# Remodelling an antibody against a Massilia polyhydroxyalkanoic acid system protein

The target, a polyhydroxyalkanoic acid system protein from an unclassified Massilia: MADIQIVQEHKLSPERARAAAQQVADKVAAEFGMECRWDGEDVLRFERSGVEGALTLGEQRAALRIKLGFLMSAFGPAIEAKVADKMKRVFAAA

The starting antibody Fv: VH: QVQLQQWGAGLLKPSETLSLTCAVYGGSYSIYVSSWIRQPPGKGLEWIGEIDNNGNTDYNPSLKSRVTISVDTSKNQFSLKLSSVTAADTAVYYCARPSSPKTGVPSVNWGQGTLVTVSS VL: DVVMTQSPLSLPVTPGEPASISCRSSQSSLKSKGKISPDWYLQKPGQSPQLLIYLGDKRASGVPDRFSGSGSGTDFTLKISRVEAEDVGVYYCMQDPKDNYTFGQGTKVEIK

In silico complex, binder last:
Amino acid sequence: MADIQIVQEHKLSPERARAAAQQVADKVAAEFGMECRWDGEDVLRFERSGVEGALTLGEQRAALRIKLGFLMSAFGPAIEAKVADKMKRVFAAA
Amino acid sequence: QVQLQQWGAGLLKPSETLSLTCAVYGGSYSIYVSSWIRQPPGKGLEWIGEIDNNGNTDYNPSLKSRVTISVDTSKNQFSLKLSSVTAADTAVYYCARPSSPKTGVPSVNWGQGTLVTVSS
Amino acid sequence: DVVMTQSPLSLPVTPGEPASISCRSSQSSLKSKGKISPDWYLQKPGQSPQLLIYLGDKRASGVPDRFSGSGSGTDFTLKISRVEAEDVGVYYCMQDPKDNYTFGQGTKVEIK
């Protein structure tokens, strides 16, 4: 599987960081048909056939890892660019 | 335009090691997965395994003990080795890589295929 | 350990008529629950396979709109609304799970 890793620094409160993560989840779900769920308060998981990922919230950073199977790896560059931009916008806006 | 070219020996004796190479032309080598698939004569497709650009592999469990896939990113090449071949390994072998040549609508690029025959 | 079972295995068709190919997955794992979305490939005579449908219902680059995919759970269908002579070949469904990619046995479509 192909591996995408993105780290975005932030200064958001826990509540606002969760809201920002949810916006990332909504974009990923809408564009790539992923199913998203929270795993506790700090980890948002993504999955579908051929995709596995997690967004982990820390006090001053959000870390995203996505693993892509064969066909989904064709979207790798686009996923990385779009998700990094979305993370930058929603996490840095505060 | 991405193209895949493959080569390697097409005739083997039992117990030898199958060795094939696939070169990727006309594309950038970034975040994606490269695969090997085989097709015995007159039969269906069987996935052998895959490798990403960092060298991480996943193999078909039925072949895993005999399969090694590797990548040489400096040459835009990836390879297949299948050890201890028997007549059951006679097949056309394909390399394949996905691409997204336009607005994010994917396609899959395949090598031309290599018939590998294992003599009895 | 997913088995993809296609039916029919042989499908003689008349050009201009519809065709339908079924693909059934042997299991619905937790990781693919409700999200099993097979890919479909066509292998024309003497050629390498080509992607037709991805994510269950999306057409790949350059694929005509007479091809459509559907289904859910463990049962999936490829439809050709009006078969053309160039559509002959062997059609394969394929599940793309994280741990093992599995092809169906193939459905040979040929002109009557």
């Amino acid at each position: 599987m192909a591996d995408i890793q993105i780290v975005q620094e932030h200064k958001l409160s826990p509540e606002r960081a969760r809201a920002a993560a949810q916006q990332v989840a909504d974009k990923v779900a809408a564009e790539f048909g992923m199913e998203c769920r929270w795993d506790g308060e700090d980890v948002l998981r993504f999955e579908r056939s051929g995709v596995e990922g997690a967004l982990t919230l820390g006090e001053q950073r959000a870390a995203l890892r996505i693993k892509l199977g064969f066909l989904m790896s064709a979207f790798g560059p686009a996923i990385e660019a779009k998700v990094a931009d979305k993370m930058k916008r929603v996490f840095a806006a505060a | 335009q991405v193209q895949l070219q493959q080569w390697g020996a097409g005739l083997l004796k039992p117990s030898e090691t199958l060795s094939l190479t696939c070169a990727v032309y006309g594309g950038s080598y970034s975040i994606y997965v490269s695969s090997w698939i085989r097709q015995p004569p007159g039969k269906g497709l069987e996935w052998i395994g895959e490798i990403d650009n960092n060298g991480n592999t996943d193999y078909n469990p039925s072949l895993k003990s005999r399969v090694t896939i590797s990548v040489d990113t400096s040459k835009n090449q990836f390879s297949l080795k299948l050890s201890s071949v028997t007549a059951a390994d006679t097949a056309v072998y394909y390399c394949a890589r996905p691409s997204s040549p336009k607005t994010g609508v994917p396609s899959v690029n395949w090598g031309q295929g290599t018939l590998v025959t294992v003599s009895s | 350990d997913v088995v993809m079972t296609q039916s029919p295995l042989s499908l003689p068709v008349t050009p201009g008529e519809p065709a339908s190919i079924s693909c059934r997955s042997s299991q619905s794992s937790l990781k693919s629950k409700g999200k099993i979305s097979p890919d479909w490939y066509l292998q024309k005579p003497g050629q390498s396979p080509q992607l037709l449908i991805y994510l269950g219902d999306k057409r790949a680059s350059g694929v005509p709109d007479r091809f459509s995919g559907s289904g859910s759970g463990t049962d999936f269908t490829l439809k050709i609304s009006r078969v053309e002579a160039e559509d002959v070949g062997v059609y394969y469904c394929m599940q793309d799970p994280k741990d093992n990619y599995t092809f169906g046995q193939g459905t040979k479509v040929e002109i009557k």

The starting site centred on a largely hydrophobic helical stretch of the target, F70 to F75. Both antibody chains surrounded F70, while the heavy chain also met the target's N-terminus. Antibody residues carry H: or L: for heavy or light chain and are numbered sequentially along each; unprefixed residues are the target's. Every structure and binding effect here was computed, not measured.

## 1. Position H:97

The first replacement was R to L at position H:97, in CDR-H3, where the arginine only grazed F70. Predicted binding held steady. Leucine made no more of that contact, suggesting the position was poorly placed to exploit the ring. The starting design remained the current lead.

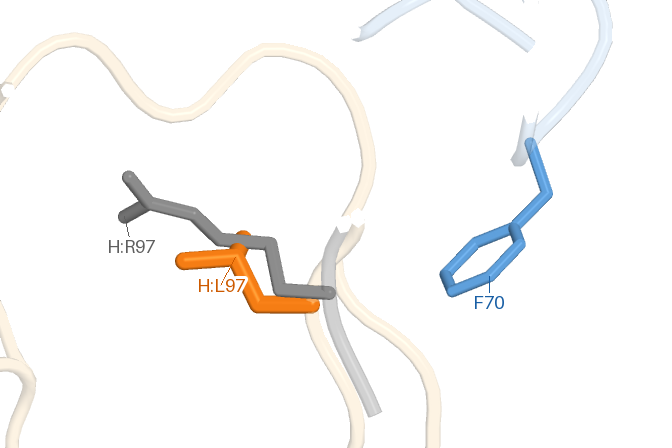
R to L at H:97 beside F70, with the old side chain gray, the new one orange and target residues blue. These views use one predicted model apiece and draw its polar contacts as dashes; a bond that most other predictions lack is treated as absent in the text.

## 2. Position H:31

Next came I to E at position H:31, in CDR-H1, where isoleucine lay against I4 and E80. This appeared inconsequential for predicted binding and was not kept. Glutamate rested on P77 instead, so the original hydrophobic contact was probably dispensable.

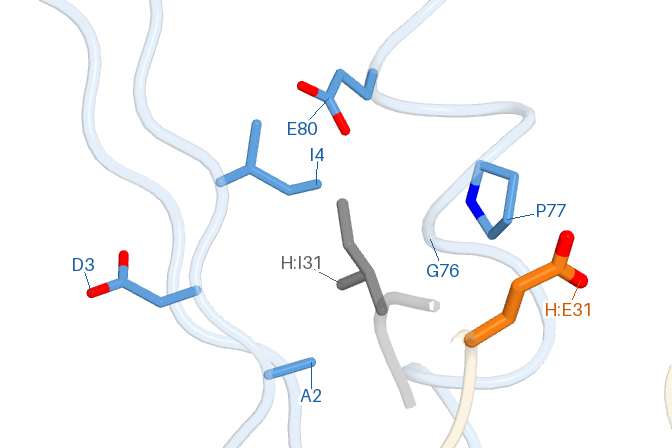
I to E at H:31, with I4, P77 and E80.

## 3. Positions H:31 and H:106

This step paired I to N at position H:31 with P to L at position H:106. The isoleucine had touched I4 and E80, and the CDR-H3 proline F75. The variant was predicted to bind better and became the current lead.

Asparagine only brushed A2, D3 and S73, but leucine reached both L71 and F75. L:D39 also took over from L:Y54 against L71. Fuller burial of the hydrophobic helix face is a plausible explanation, although neither replacement was tested alone.

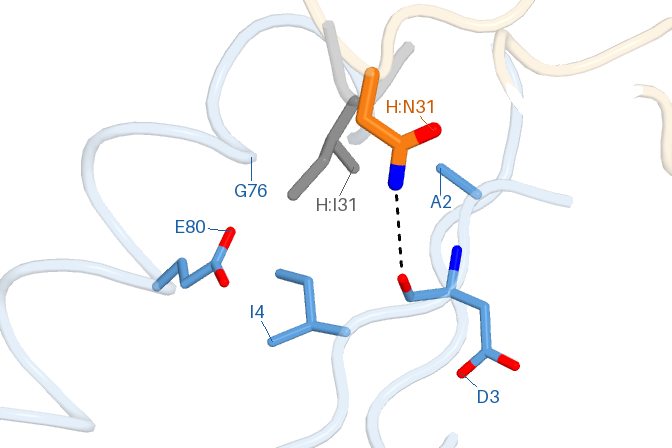
I to N at H:31, with A2, D3, I4 and E80.

## 4. Position L:99

The replacement was D to F at position L:99, a CDR-L3 aspartate with no stable contact. In the model, this binder outbound the current lead and succeeded it.

The ring settled across G50, V51, E52, K67, L68 and G69, while H:D58 traded its hydrogen bond to the M1 backbone for a salt bridge with K67. Glycines leave backbone exposed, which likely offered a shelf for a flat aromatic group. Removing a negative charge near E52 may also have helped.

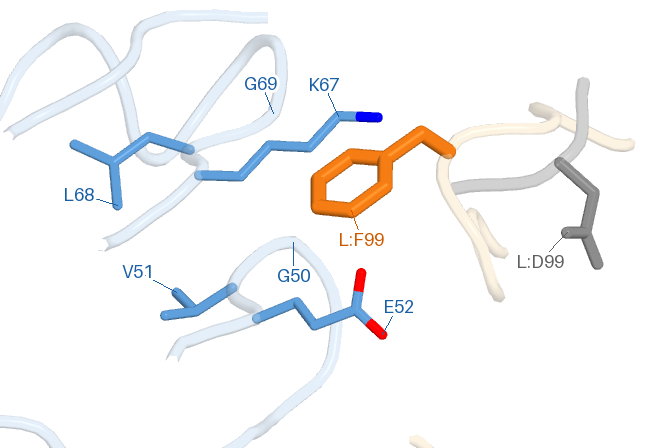
D to F at L:99, with G50 to E52 and K67 to G69.

## 5. Positions H:108 and L:99

V to L at position H:108 came with F to I at position L:99. The valine had touched F70, and the phenylalanine had covered the shelf. My reading of the prediction was that binding stayed unchanged, and neither was kept.

Isoleucine lost the shelf, and H:D58 returned from K67 to M1. However, H:L108 reached L71 as well as F70, and L:Y54 gained F75. Extra packing on the helix may have offset the losses.

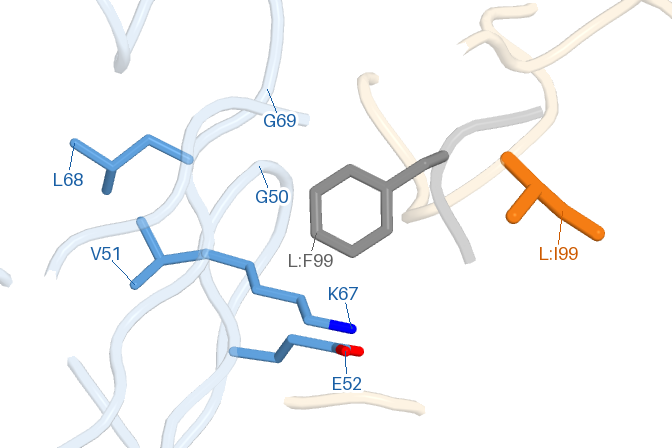
F to I at L:99, with G50 to E52 and K67 to G69.

## 6. Position H:105

Here the change was V to L at position H:105, a CDR-H3 residue without lasting target contact. Computed binding stayed level, leaving the current lead in place. Leucine made no contact either, so its extra bulk presumably had nothing to bury against.

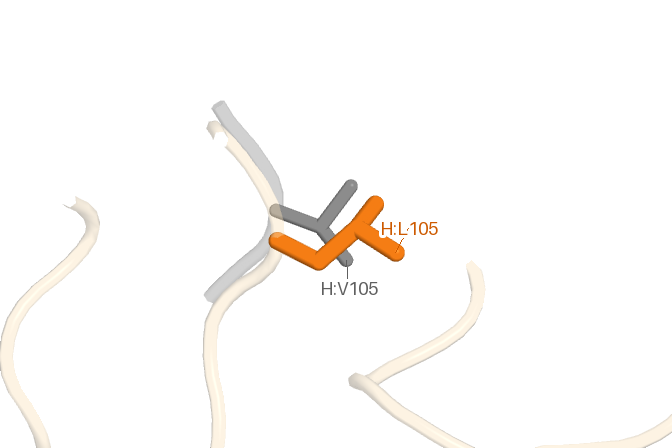
V to L at H:105, with no target residue near enough to draw.

## 7. Positions L:99 and L:101

F to V at position L:99 was combined with Y to R at position L:101. The phenylalanine had occupied the shelf, while the tyrosine packed against F70 and hydrogen-bonded to its backbone. The pair appeared detrimental to predicted binding and was dropped.

Valine made no lasting contact, arginine kept the F70 packing without the hydrogen bond, and the K67 salt bridge disappeared. New hydrogen bonds from L:K33 to E47 and L:D96 to S49 apparently could not compensate. Either aromatic loss could have been responsible.

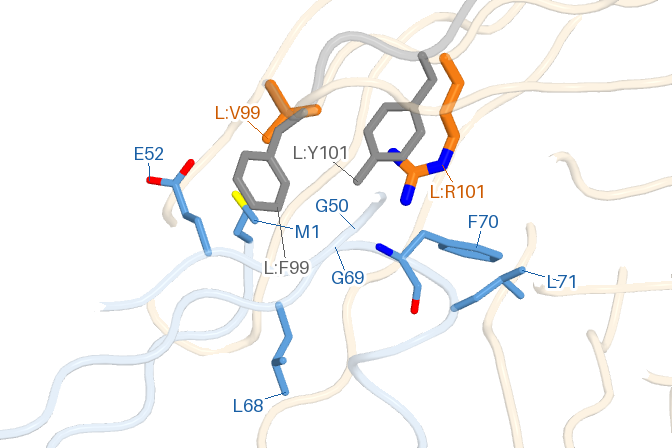
F to V at L:99 and Y to R at L:101, with G50, E52 and L68 to L71.

## 8. Position H:31

This step tried N to G at position H:31, where asparagine lightly touched A2, D3 and S73. The variant was expected to bind about equally and was set aside. Glycine still skimmed A2 and S73, suggesting that the side chain had contributed little.

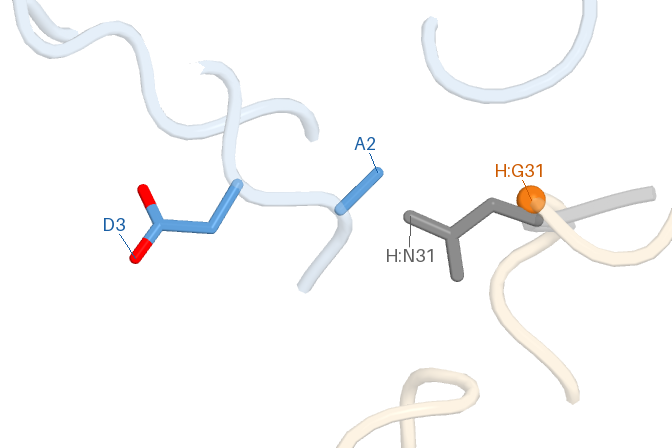
N to G at H:31, beside A2 and D3.

## 9. Positions H:33, H:99, L:55 and L:96

The replacements were V to L at position H:33, S to V at H:99, L to P at L:55 and D to G at L:96. H:V33 had touched M1, A2, G69, F70 and S73, and H:S99 had grazed A74. L:L55 had leaned on R48, while L:D96 hydrogen-bonded to S49 and the G50 backbone. The modelled binder underperformed the current lead and was discarded.

H:L33 lost M1, as did H:D52, and H:V99 lost A74. L:P55 added M72, while L:G96 bonded only to S49, through its backbone. Despite new contacts elsewhere, the lost aspartate bonds or proline's backbone constraint may have hurt; no single cause could be separated.

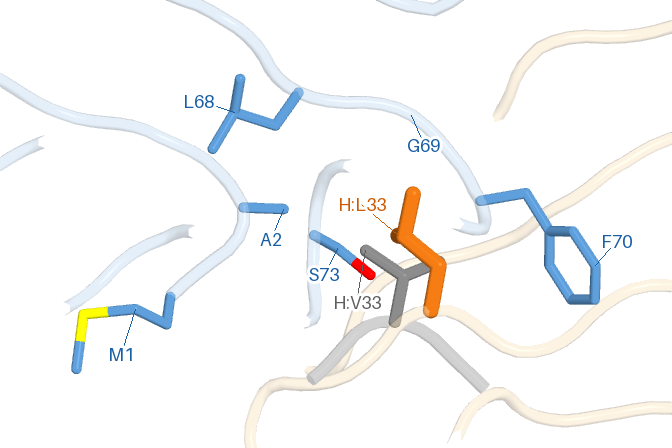
V to L at H:33, with M1, A2, G69, F70 and S73.

## 10. Positions H:31, H:53, H:100 and L:97

This step combined N to G at position H:31, N to D at H:53, S to L at H:100 and P to E at L:97. H:N31 had brushed A2, D3 and S73, and H:S100 had brushed A74; the other two had no stable contacts. The prediction pointed to stronger binding, and all four entered the current lead.

H:G31 formed backbone-to-backbone hydrogen bonds with M1 and A2, and H:L100 covered A74 and F75. L:K33 gained E35 and L:Y54 gained F75, while H:D53 and L:E97 stayed out of contact. Glycine alone had been neutral in step 8, so the benefit probably required its companions, perhaps through a closer fit at both N-terminus and helix.

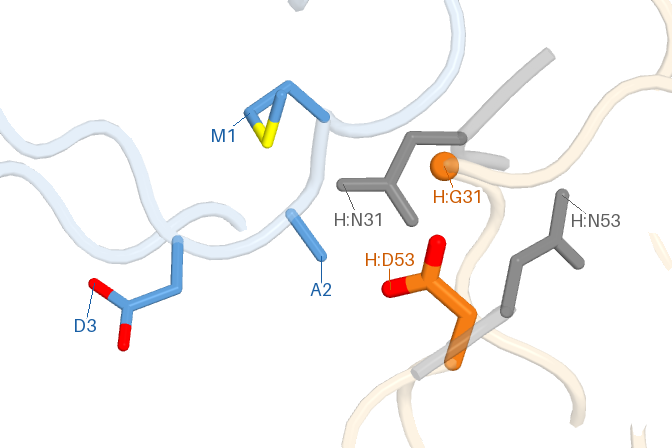
N to G at H:31 and N to D at H:53, with M1, A2 and D3.

## 11. Positions H:29 and L:31

Y to I at position H:29 accompanied K to Y at position L:31. The tyrosine had no steady partner, and the CDR-L1 lysine barely reached E35 and E47. Predicted binding did not shift, and neither was retained.

H:I29 stayed clear, while L:Y31 lay against E47, R48 and E52 and hydrogen-bonded to E52. L:K98 also formed a salt bridge with E52, and H:P98 reached L71. The cost of taking charged groups out of water may have cancelled these gains.

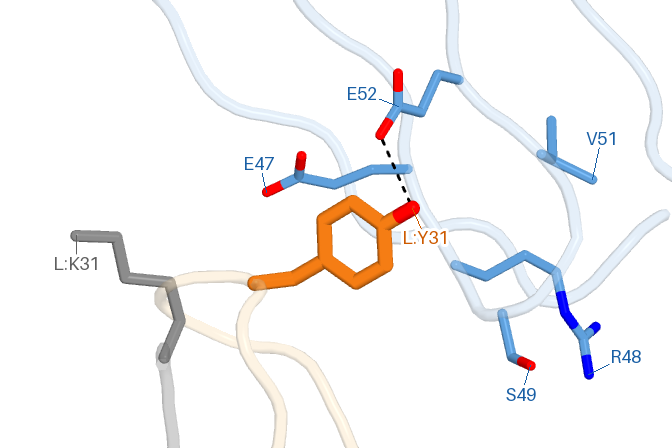
K to Y at L:31, with E47, R48 and E52, and the old binder laid onto the new pose.

## 12. Position L:35

The replacement was K to I at position L:35, whose lysine skirted R48 and S49. It appeared neutral in the calculation and was not adopted. Isoleucine packed against G33, its backbone bonded to S49, and L:L55 closed on M72. These contacts did not explain the unchanged result.

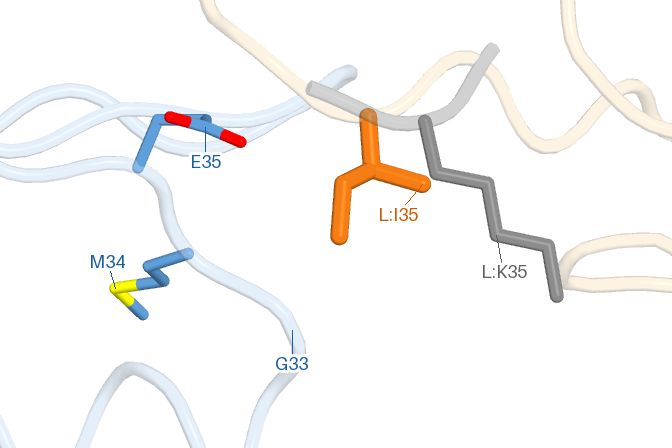
K to I at L:35, with G33, M34 and E35.

## 13. Positions L:31 and L:57

K to Y at position L:31 returned, now with D to S at position L:57. The lysine had grazed E35 and E47, and the CDR-L2 aspartate had no firm contact. The variant was predicted to bind about as well, so the current lead stood.

Tyrosine repeated its step 11 contacts, the L:K98 salt bridge reappeared, and serine remained unengaged. Similar results with different companions suggested that this charged edge offered little net reward.

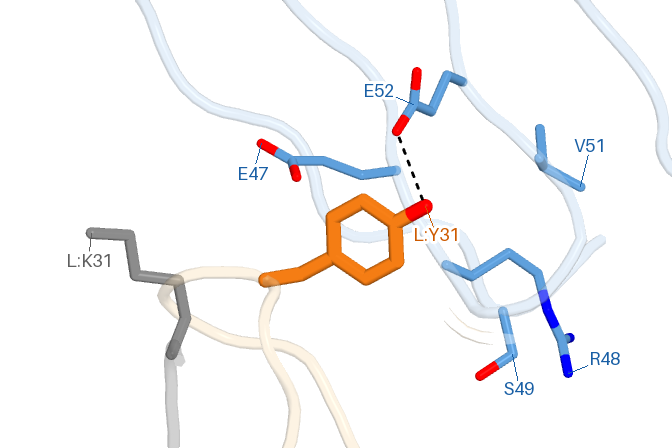
K to Y at L:31, with E47, R48 and E52, and the old binder superimposed on the new pose.

## 14. Position H:100

This step made L to H at position H:100, where leucine covered A74 and F75. The modelled binder matched the current lead without displacing it. Histidine lost both contacts, but neighbouring H:P101 picked them up, and L:L55 packed on M72. Covering this patch probably mattered more than which residue did it.

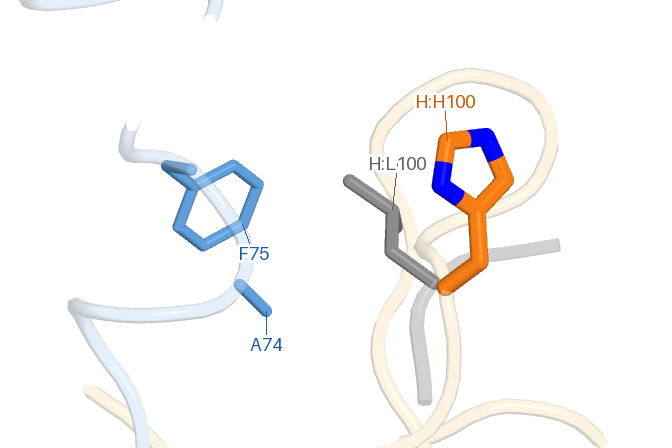
L to H at H:100, with A74 and F75.

## 15. Positions H:29 and L:55

Y to H at position H:29 was paired with L to Y at position L:55. The old tyrosine had no lasting contact, and the leucine lightly touched R48 and M72. I read the prediction as unchanged binding, and neither was carried forward.

Histidine stayed unengaged. L:Y55 packed against R48 and M72 and bonded to the M72 backbone, but L:K33 lost E35 and L:Y54 lost F75. This looked like an even exchange.

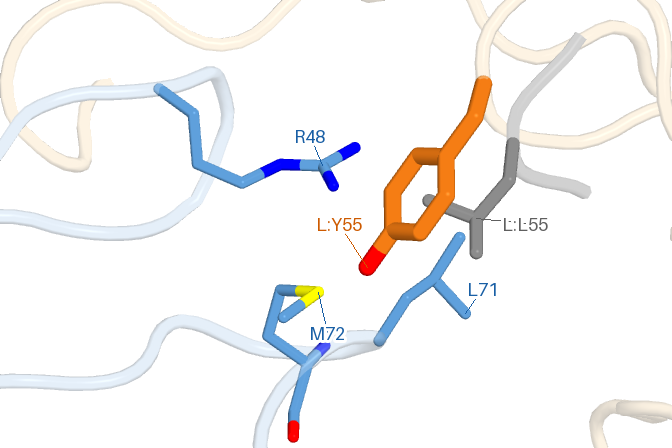
L to Y at L:55, with R48, L71 and M72.

## 16. Position L:55

Next was L to F at position L:55, again replacing the leucine that grazed R48 and M72. Computed binding held steady, and the current lead stayed.

The ring reached R48, L71, M72 and F75, and L:D96 gained a bond to the G50 backbone. The same E35 and F75 contacts vanished as in step 15, so an aromatic here seemed to gain ground at its neighbours' expense.

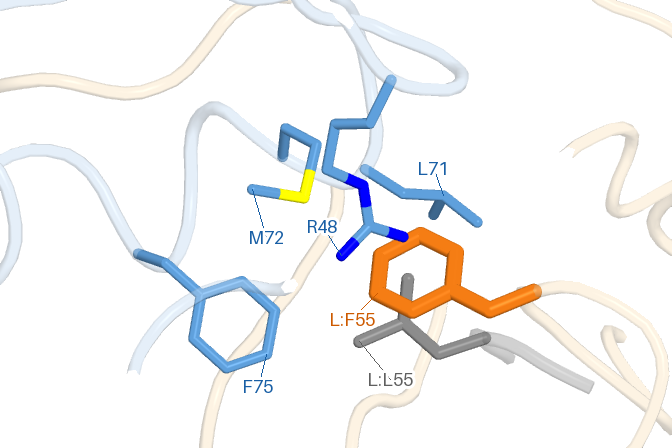
L to F at L:55, with R48, L71, M72 and F75.

## 17. Positions L:96 and L:99

D to E at position L:96 came with F to V at position L:99. The aspartate had packed against and hydrogen-bonded to S49, and the phenylalanine had spanned the shelf. Together they appeared harmful to predicted binding and were rejected.

Glutamate touched G50 and bonded with S49 and the F70 backbone, but valine again left the shelf empty. The K67 salt bridge and contacts with A2 and E35 went, while H:E50 and H:D58 bonded to M1. Losing the ring was a likely contributor, though valine was never tested alone.

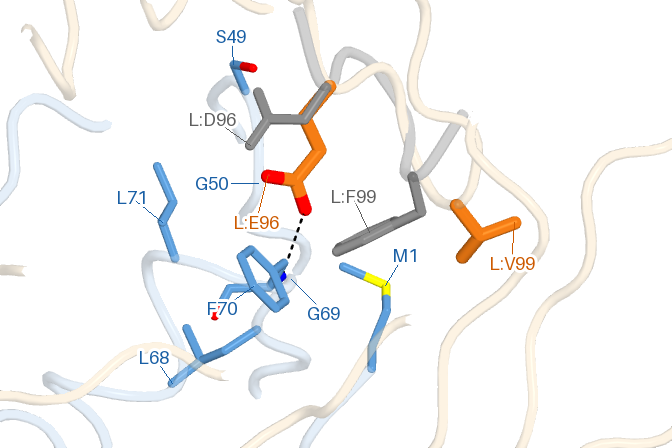
D to E at L:96 and F to V at L:99, with S49, G50 and L68 to F70.

## The resulting design

The best design came from step 10 and was predicted to bind far better than the start, with moderate confidence in the modelled interface. Its new residues were H:G31, H:D53, H:L100, H:L106, L:E97 and L:F99.

Its sequence: VH: QVQLQQWGAGLLKPSETLSLTCAVYGGSYSGYVSSWIRQPPGKGLEWIGEIDDNGNTDYNPSLKSRVTISVDTSKNQFSLKLSSVTAADTAVYYCARPSLPKTGVLSVNWGQGTLVTVSS VL: DVVMTQSPLSLPVTPGEPASISCRSSQSSLKSKGKISPDWYLQKPGQSPQLLIYLGDKRASGVPDRFSGSGSGTDFTLKISRVEAEDVGVYYCMQDEKFNYTFGQGTKVEIK

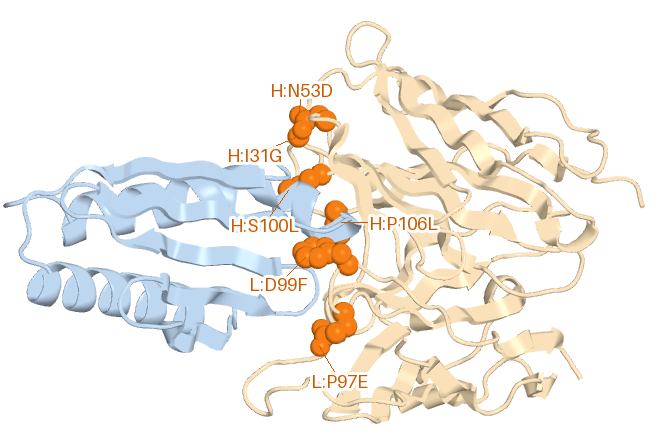
The final complex, with the target pale blue, the binder pale orange and side chains that differ from the start as orange spheres.

## What this target wants

The predictions favored enclosing the hydrophobic helix. H:V33, H:S35, H:A96, H:P98, H:V108 and L:Y101 surrounded F70, with L:Y101 and H:E50 hydrogen-bonding to its backbone. Nonpolar side chains at H:106 and H:100, helped by L:L51 and L:Y54, covered L71, A74 and F75, although H:P101 could stand in for H:L100.

The best-isolated preference was phenylalanine at L:99, lying across G50 to E52 and K67 to G69 and accompanied by the H:D58 salt bridge to K67. At the rim, the favored design kept aspartate at L:96 against S49 and used the H:G31 backbone to hold the N-terminus, though position H:31 tolerated varied side chains.

The predictions argued for avoiding valine or isoleucine at L:99, since neither engaged the shelf, and for caution at L:96 and L:101, which were altered only in combinations predicted to bind worse. Aromatics at L:31 or L:55 added contacts without a predicted gain, and replacements at the unengaged H:29 and H:105 showed no benefit.